The target is a DUF1059 domain-containing protein from Psychromonas: MKTMTCRQLGGACEQSFQGETLEEIIEQNKLHIVEMMMQQDEQHIEAARKVKVLMEDSEAKRAWFANKQQLFDELPED
The starting binder is a nanobody, numbered straight along its chain: QVQLQESGGGLVQAGGSLRLSCAKSGRTDGIDAMGWFRQAPGKEREFVAAISLSLGITNYADSVKGRFTILRDKGMNTAYLQMNSLEPEDTAVYYCAAADLGPLGIIEKVFWGQGTQVTVSS

Backbone model:
């Protein structure tokens, strides 16, 4: 079990998520981002806008996920 | 085209329970989350709960945590919202949503149900 934050995943806050895999952590963050965007939280909207632009480039998208996987792998166990 | 079929709304006394259901059909490939939003008279639509269809991971608005539970069926075509300990402030039209969230939760496509009225009397 490892812990990552919204900010570490490209968001805007310190909300934390725990998971055995990066996929589990990313899925929790996805639903958190939906909540924040629907509440019109400006910081999360701005962060999402930047990440959306990055995700339009397939090489940048792959690099983003590789970077997050490396970060997850290097984290200590909880 | 994604169609959403909602049911389960109605009138209930404070402290009571209701269970909403929402089934998706049509061209549902790519839909990876379902959820509920609600809109009370004179207010903007607000998030209630969402579930990741593949992993069953959930998120809830603070106002409903501990009282509402979102669930999905094994086929991942139906989401349920179990609403317990209902309060008059929960009175709203509840809209089912089905979405392609993409990899980071930025909604790429969203489909909405017609809405179902939930009325909680004091």
């Amino acid at each position: 079990m490892k812990t990552m934050t919204c900010r570490q995943l490209g968001g805007a806050c310190e909300q934390s998520f725990q998971g055995e895999t990066l996929e589990e952590i990313i899925e929790q963050n996805k639903l958190h981002i939906v909540e924040m965007m629907m509440q019109q939280d400006e910081q999360h909207i701005e962060a999402a806008r930047k990440v959306k632009v990055l995700m339009e480039d397939s090489e940048a998208k792959r690099a983003w996920f590789a970077n997050k996987q490396q970060l997850f792998d290097e984290l200590p166990e909880d | 085209q994604v169609q959403l079929q909602e049911s389960g709304g109605g009138l209930v006394q404070a402290g009571g329970s209701l269970r909403l259901s929402c089934a998706k059909s049509g061209r549902t490939d790519g839909i990876d989350a379902m959820g509920w939003f609600r809109q009370a008279p004179g207010k903007e639509r607000e998030f209630v709960a969402a579930i990741s269809l593949s992993l069953g991971i959930t998120n809830y608005a603070d106002s409903v945590k501990g009282r509402f539970t979102i669930l999905r069926d094994k086929g991942m075509n139906t989401a349920y919202l179990q609403m317990n300990s209902l309060e008059p402030e929960d009175t709203a039209v509840y809209y089912c949503a089905a979405a392609d969230l993409g990899p980071l939760g930025i909604i790429e496509k969203v489909f909405w149900g017609q809405g179902t009225q939930v009325t909680v009397s004091s």

Every structure here is a computed model, and whether a change helps, hurts or leaves binding alone is likewise a computational judgment, not a measurement.

## P103I

P103 sits in CDR3 of the binder, and here it becomes isoleucine. The predicted outcome of P103I for engagement of the target is a loss. In the baseline, P103 rests against F65 of the target. I103 lets go of F65 and settles against the target's M55 and K61 instead. So the residue still finds partners, just different ones. Both side chains are nonpolar, so perhaps it is proline's stiffness that suits this spot, though the contacts alone don't settle it. The baseline stays as the starting design.

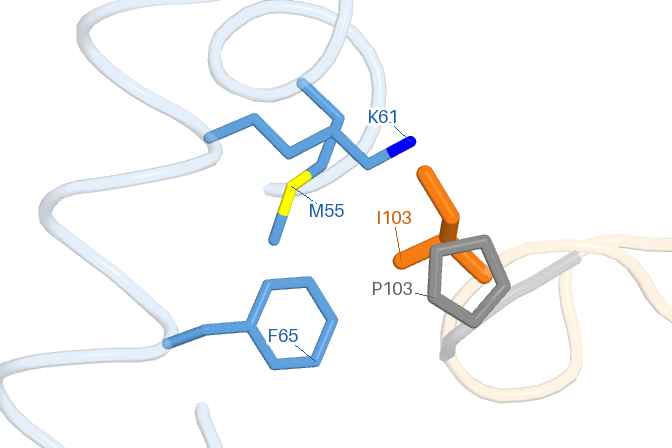
Close-up of P103I, with the old side chain in gray, the new one in orange and the target's M55, K61 and F65 in blue. Only one of the repeated predictions is pictured each time, with dashes for its possible hydrogen bonds; some don't hold up in repeat predictions, and the text doesn't count them.

## T58F

Next, CDR2 of the binder, where T58 is swapped for phenylalanine. As far as binding the target goes, T58F is predicted to be strongly detrimental. The threonine does little to begin with: it only grazes L31 of the target. With F58 in place, the model no longer settles on a placement we can trust, so there are no new contacts to read. A likely reason is size, since a bulky aromatic ring arrives where a small side chain had been sitting close to the target. We keep the starting design.

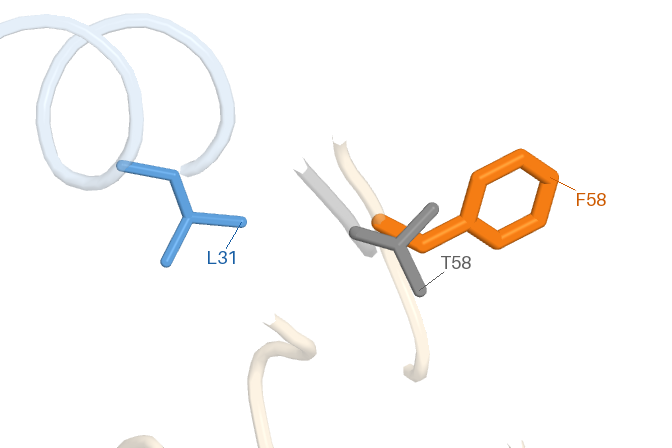
Close-up of T58F beside L31 of the target.

## S52R

Still in CDR2, S52 becomes arginine. The S52R mutant, set against the baseline, is predicted to be a roughly equivalent binder of the target. The serine makes a hydrogen bond to the target's E27. R52 keeps that partner, now through a salt bridge and a hydrogen bond to the E27 backbone, and it also lies against L31. Elsewhere there are trades. The binder's F37, A97 and I106 pick up contacts with the target's Q39, M38 and M37, while D32 loses its salt bridge with K30, L55 leaves E23 and I57 leaves E24. Positive arginine suits negative E27, but these losses may offset the gain. The substitution is not carried forward.

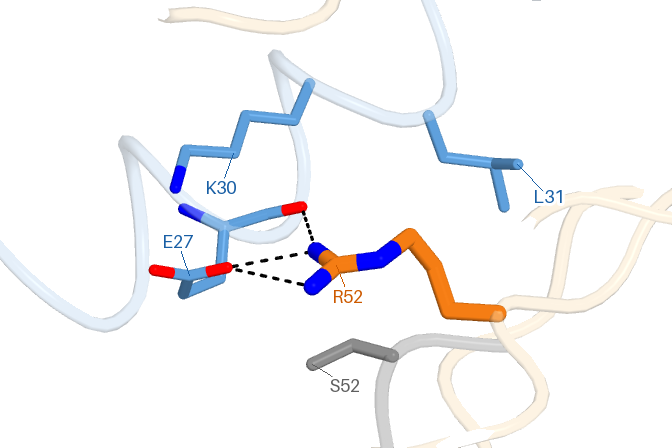
Close-up of S52R with the target's E27, K30 and L31.

## I51G

One position earlier in CDR2, I51 becomes glycine. With I51G, the hold of the binder on the target is predicted to loosen greatly. That's striking, because I51 only brushes L31 of the target. Once it is glycine, no dependable pose comes out of the model. Glycine has no side chain and gives the backbone more freedom, so the damage may lie in the binder's own loop rather than in any lost contact. The contacts can't confirm that. The baseline is unchanged.

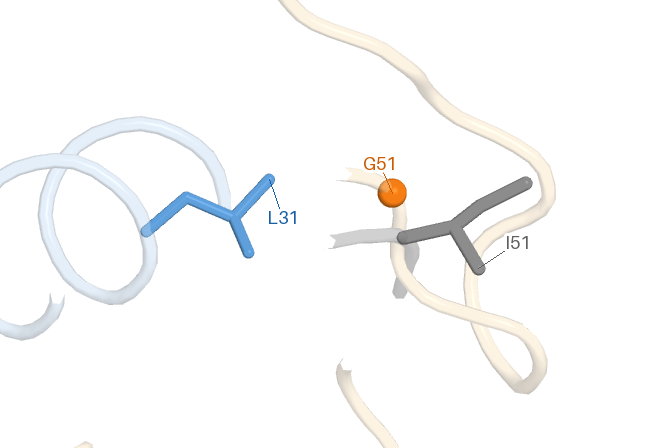
Close-up of I51G beside L31 of the target.

## L101Y

Now CDR3, with L101 replaced by tyrosine. Picture the target bound by the L101Y mutant: it is predicted to associate less readily than the baseline. L101 lies against both K30 and V34 of the target, and Y101 keeps only V34. The rest of the interface shifts too. D32 loses its salt bridge with K30, S52 its hydrogen bond to E27, and L55 its contact with E23. In return, the binder's F37, I107 and V110 reach the target's Q39, M37 and M38. Tyrosine is larger and partly polar, and this spot may prefer compact, wholly nonpolar leucine. L101 stays.

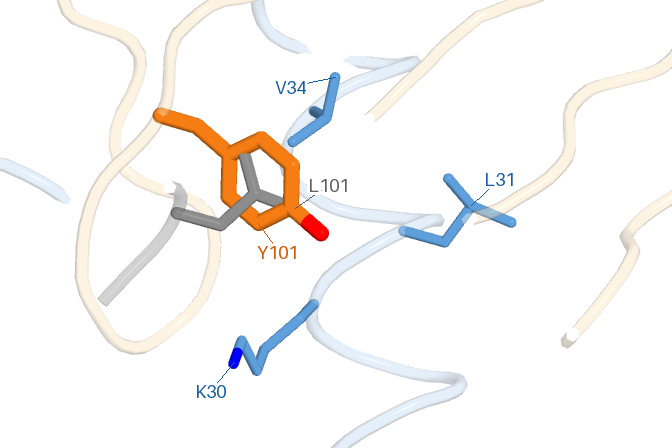
Close-up of L101Y with the target's K30, L31 and V34.

## D32Q

In CDR1, D32 is exchanged for glutamine. The predicted outcome of D32Q for engagement of the target is a loss. In the baseline, D32 forms a salt bridge with the target's K30. Glutamine is similar in size but carries no charge, so Q32 can't form that bridge, and it barely meets K30 at all. Two neighbors in CDR3 let go of K30 as well: L101 no longer lies against it, and the backbone of G102 no longer hydrogen-bonds to it. P103 does gain M55. Losing the negative charge opposite a lysine is the plain suspect. The baseline keeps D32.

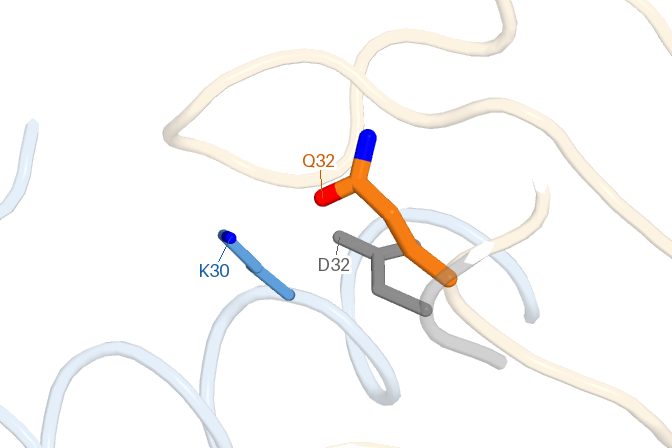
Close-up of D32Q beside K30 of the target.

## L104G

Back to CDR3, where L104 is cut down to glycine. As far as binding the target goes, L104G is predicted to be strongly detrimental. L104 sits against three target residues, V51, M55 and W64, all of them nonpolar. G104 has no side chain to offer them, and the model finds no placement it can stand behind. The simplest inference is that a nonpolar contact has been removed and nothing takes its place. We go on with leucine here.

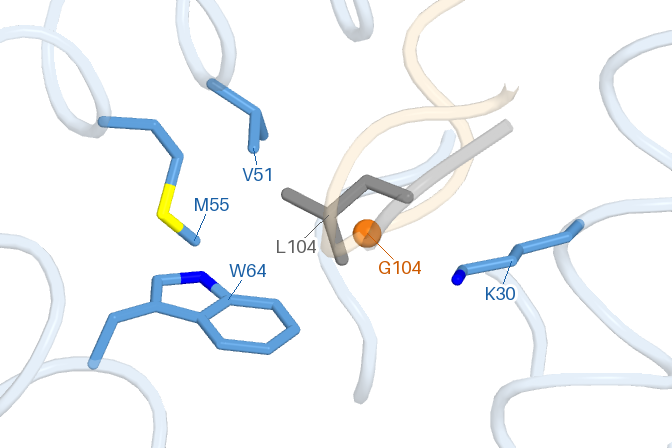
Close-up of L104G with the target's K30, V51, M55 and W64.

## G105R

The next residue along CDR3, G105, becomes arginine. The G105R mutant, set against the baseline, is predicted to be a far weaker binder of the target. The glycine lies close to the target, lightly touching K30, I33 and V34. With arginine there, the modelled complex has no reliable arrangement. We have a long side chain entering a tight spot, and its positive charge comes near the target's K30, which is positive too. Either could be the trouble, and this one mutant can't separate them. The glycine is retained.

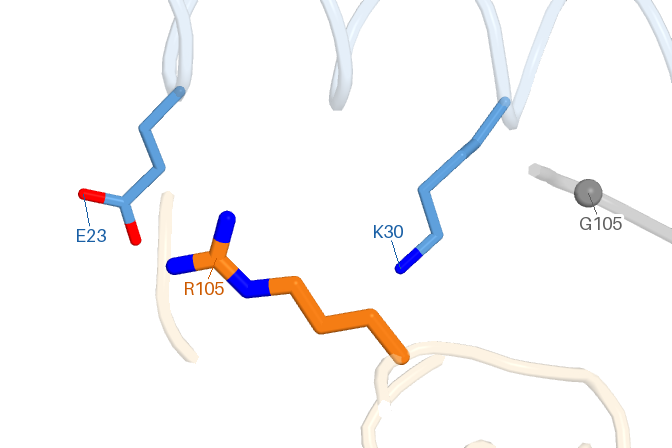
Close-up of G105R, laid onto the earlier design's pose, with the target's E23 and K30.

## L55R

Over in CDR2, L55 is replaced by arginine. With L55R, the hold of the binder on the target is predicted to loosen greatly. Now, L55 lies against three glutamates of the target, E23, E24 and E27. On charge alone, you might expect arginine to do well in that company. Instead, the model has no trustworthy pose to show. So opposite charge isn't enough at this position, and the contacts don't tell us why. L55 remains in the baseline.

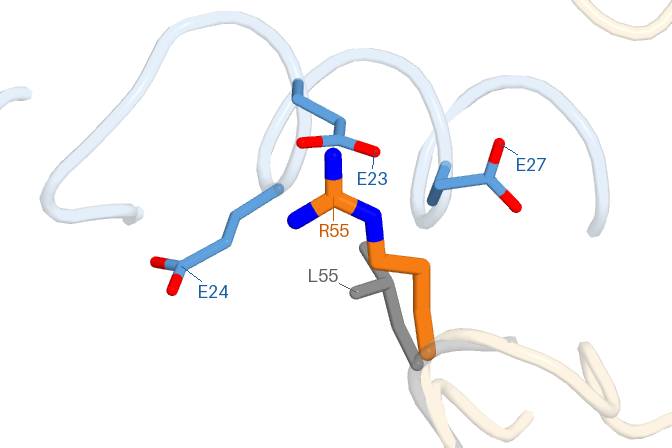
Close-up of L55R, laid onto the earlier design's pose, with the target's E23, E24 and E27.

## S52K

We return to S52 in CDR2, this time with lysine. Consider the target bound by the S52K mutant: it is predicted to associate far less readily than the baseline. The serine's hydrogen bond to the target's E27 is the contact at stake, and for K52 the model gives no pose firm enough to describe. Remember that arginine, with the same positive charge, comes out about level here. Charge therefore can't explain the difference, and neither can the contacts. Serine stays.

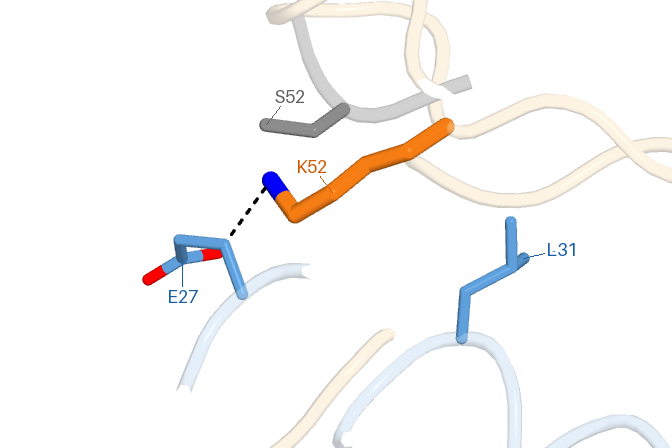
Close-up of S52K with the target's E27 and L31.

## L104F

L104 comes up again, now as phenylalanine. The predicted outcome of L104F for engagement of the target is an improvement. The leucine touches V51, M55 and W64 of the target. F104 keeps V51, gives up the other two, and lies against G10, I33 and A48 instead. It remains a nonpolar contact, but with a larger, aromatic side chain, which can cover more greasy surface. That is a reasonable inference for the gain. L104F is carried forward, and the baseline is now the starting design plus this substitution.

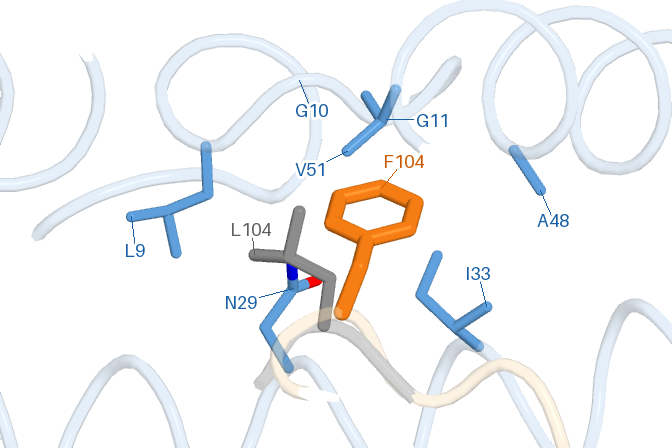
Close-up of L104F with the target's L9, G10, G11, N29, I33, A48 and V51.

## A99F

On that new baseline, A99 in CDR3 becomes phenylalanine. As far as binding the target goes, A99F is predicted to be beneficial. The alanine has no lasting contact with the target, while F99 lies against V34 and M38. Around it, the binder's F47 gains Q39, S52 adds packing against E27, and I107 gains V34. D32 loses its salt bridge with K30, yet the prediction still improves. A large nonpolar side chain meeting nonpolar V34 and M38 is the likely reason. The baseline now carries L104F/A99F.

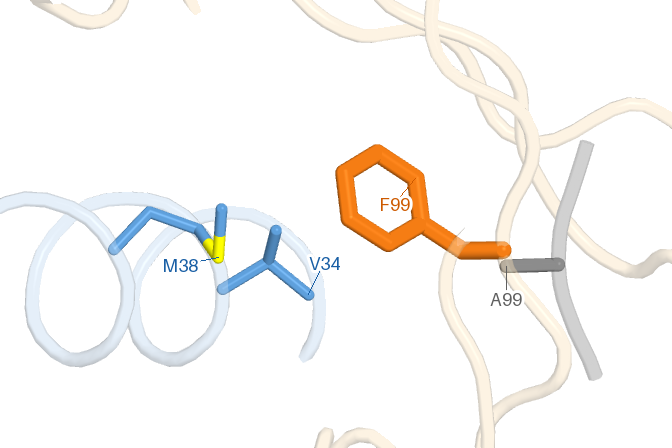
Close-up of A99F with the target's V34 and M38.

## F104T

With F99 in place, F104 is changed to threonine. The F104T mutant, set against the baseline, is predicted to be a roughly equivalent binder of the target. F104 touches G10, I33, A48 and V51 of the target. T104 holds on to V51 and meets W64, and the binder's L101 regains K30. Threonine is smaller and partly polar, so an aromatic ring is evidently not essential here in this context. The regained L101 contact may help make up the difference. F104 stays in the baseline.

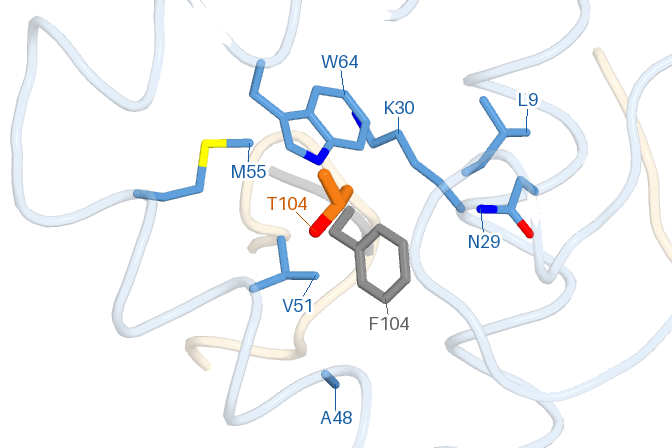
Close-up of F104T with the target's L9, N29, K30, A48, V51, M55 and W64.

## I106W

Two positions along in CDR3, I106 becomes tryptophan. With I106W, the hold of the binder on the target is predicted to tighten. In this baseline, I106 touches only K52 of the target. W106 keeps K52 and adds M37, A48 and R49. Nearby, F104 gains L9 and I107 gains M37, while F47 gives up Q39. The inference is simple: a big aromatic side chain covers more of the target than isoleucine does. The substitution is kept, so the baseline is now L104F/A99F/I106W.

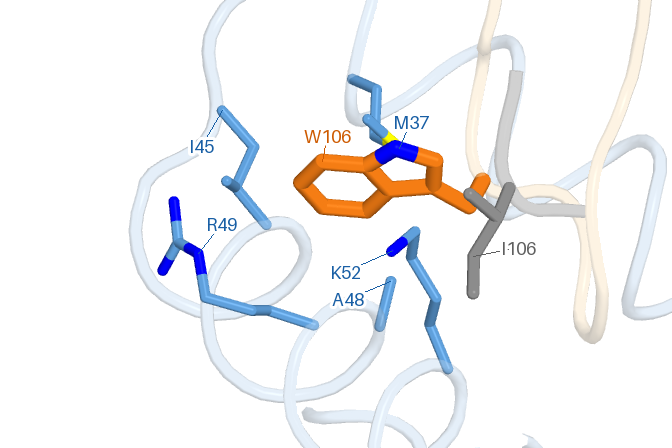
Close-up of I106W with the target's M37, I45, A48, R49 and K52.

## S54A

In CDR2, S54 becomes alanine. Take the target bound by the S54A mutant: it is predicted to associate about as readily as the baseline. The serine has only a glancing touch on the target's E27, and A54 has no steady contact at all. Alanine removes a small polar group, and with so little resting on it, there is little to lose. The baseline keeps S54.

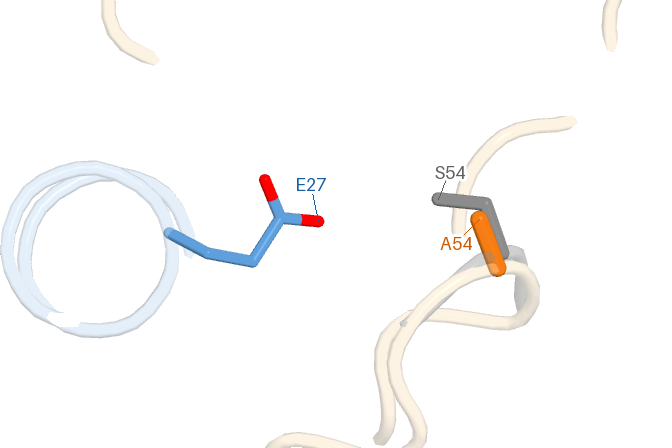
Close-up of S54A beside E27 of the target.

## S52Y

S52 is substituted once more, with tyrosine. The predicted outcome of S52Y for engagement of the target is a loss. In this baseline, S52 both hydrogen-bonds to and packs against the target's E27. Y52 leaves E27 and lies on L31, and the binder's N59 loses its hydrogen bond to the L31 backbone. Giving up polar contact with a charged glutamate is the likely cost. Arginine, which came out level, keeps E27. The baseline stands.

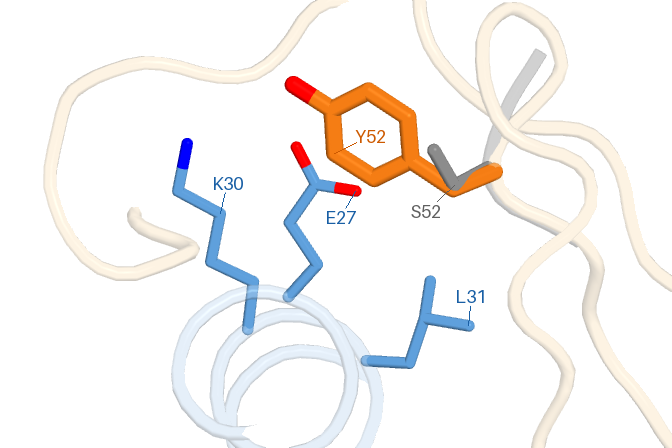
Close-up of S52Y with the target's E27, K30 and L31.

## What this target wants from a binder

The best design overall is the start with L104F/A99F/I106W, and it is predicted to bind far better than the start: QVQLQESGGGLVQAGGSLRLSCAKSGRTDGIDAMGWFRQAPGKEREFVAAISLSLGITNYADSVKGRFTILRDKGMNTAYLQMNSLEPEDTAVYYCAAFDLGPFGWIEKVFWGQGTQVTVSS

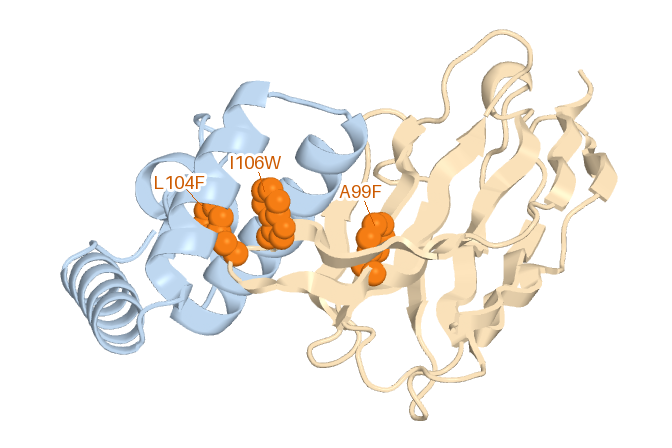
The whole final complex, with the target in pale blue, the binder in pale orange and the side chains that differ from the start as orange spheres.

The predictions favor a greasy CDR3. Large aromatic residues at 99 and 106 each help when added alone to the baseline of the moment, reaching the target's V34, M37, M38 and A48. Position 104 needs a side chain: phenylalanine beats leucine in the starting design, threonine matches phenylalanine once F99 is present, and glycine fails badly. Leucine at 101 and proline at 103 are favored over the single alternative tried at each.

CDR2 faces the target's glutamates. At 52, the predictions favor serine or arginine, which keep E27, over tyrosine or lysine. Leucine at 55 is best left alone, despite its acidic surroundings. N59 bonds to L31 and E35 in the final model, but no substitution tests it.

Avoid bulk at 58, glycine at 51 and arginine at 105. Aspartate at 32 is favored over glutamine in the starting design, but its salt bridge is absent from the final model, so its value there is uncertain.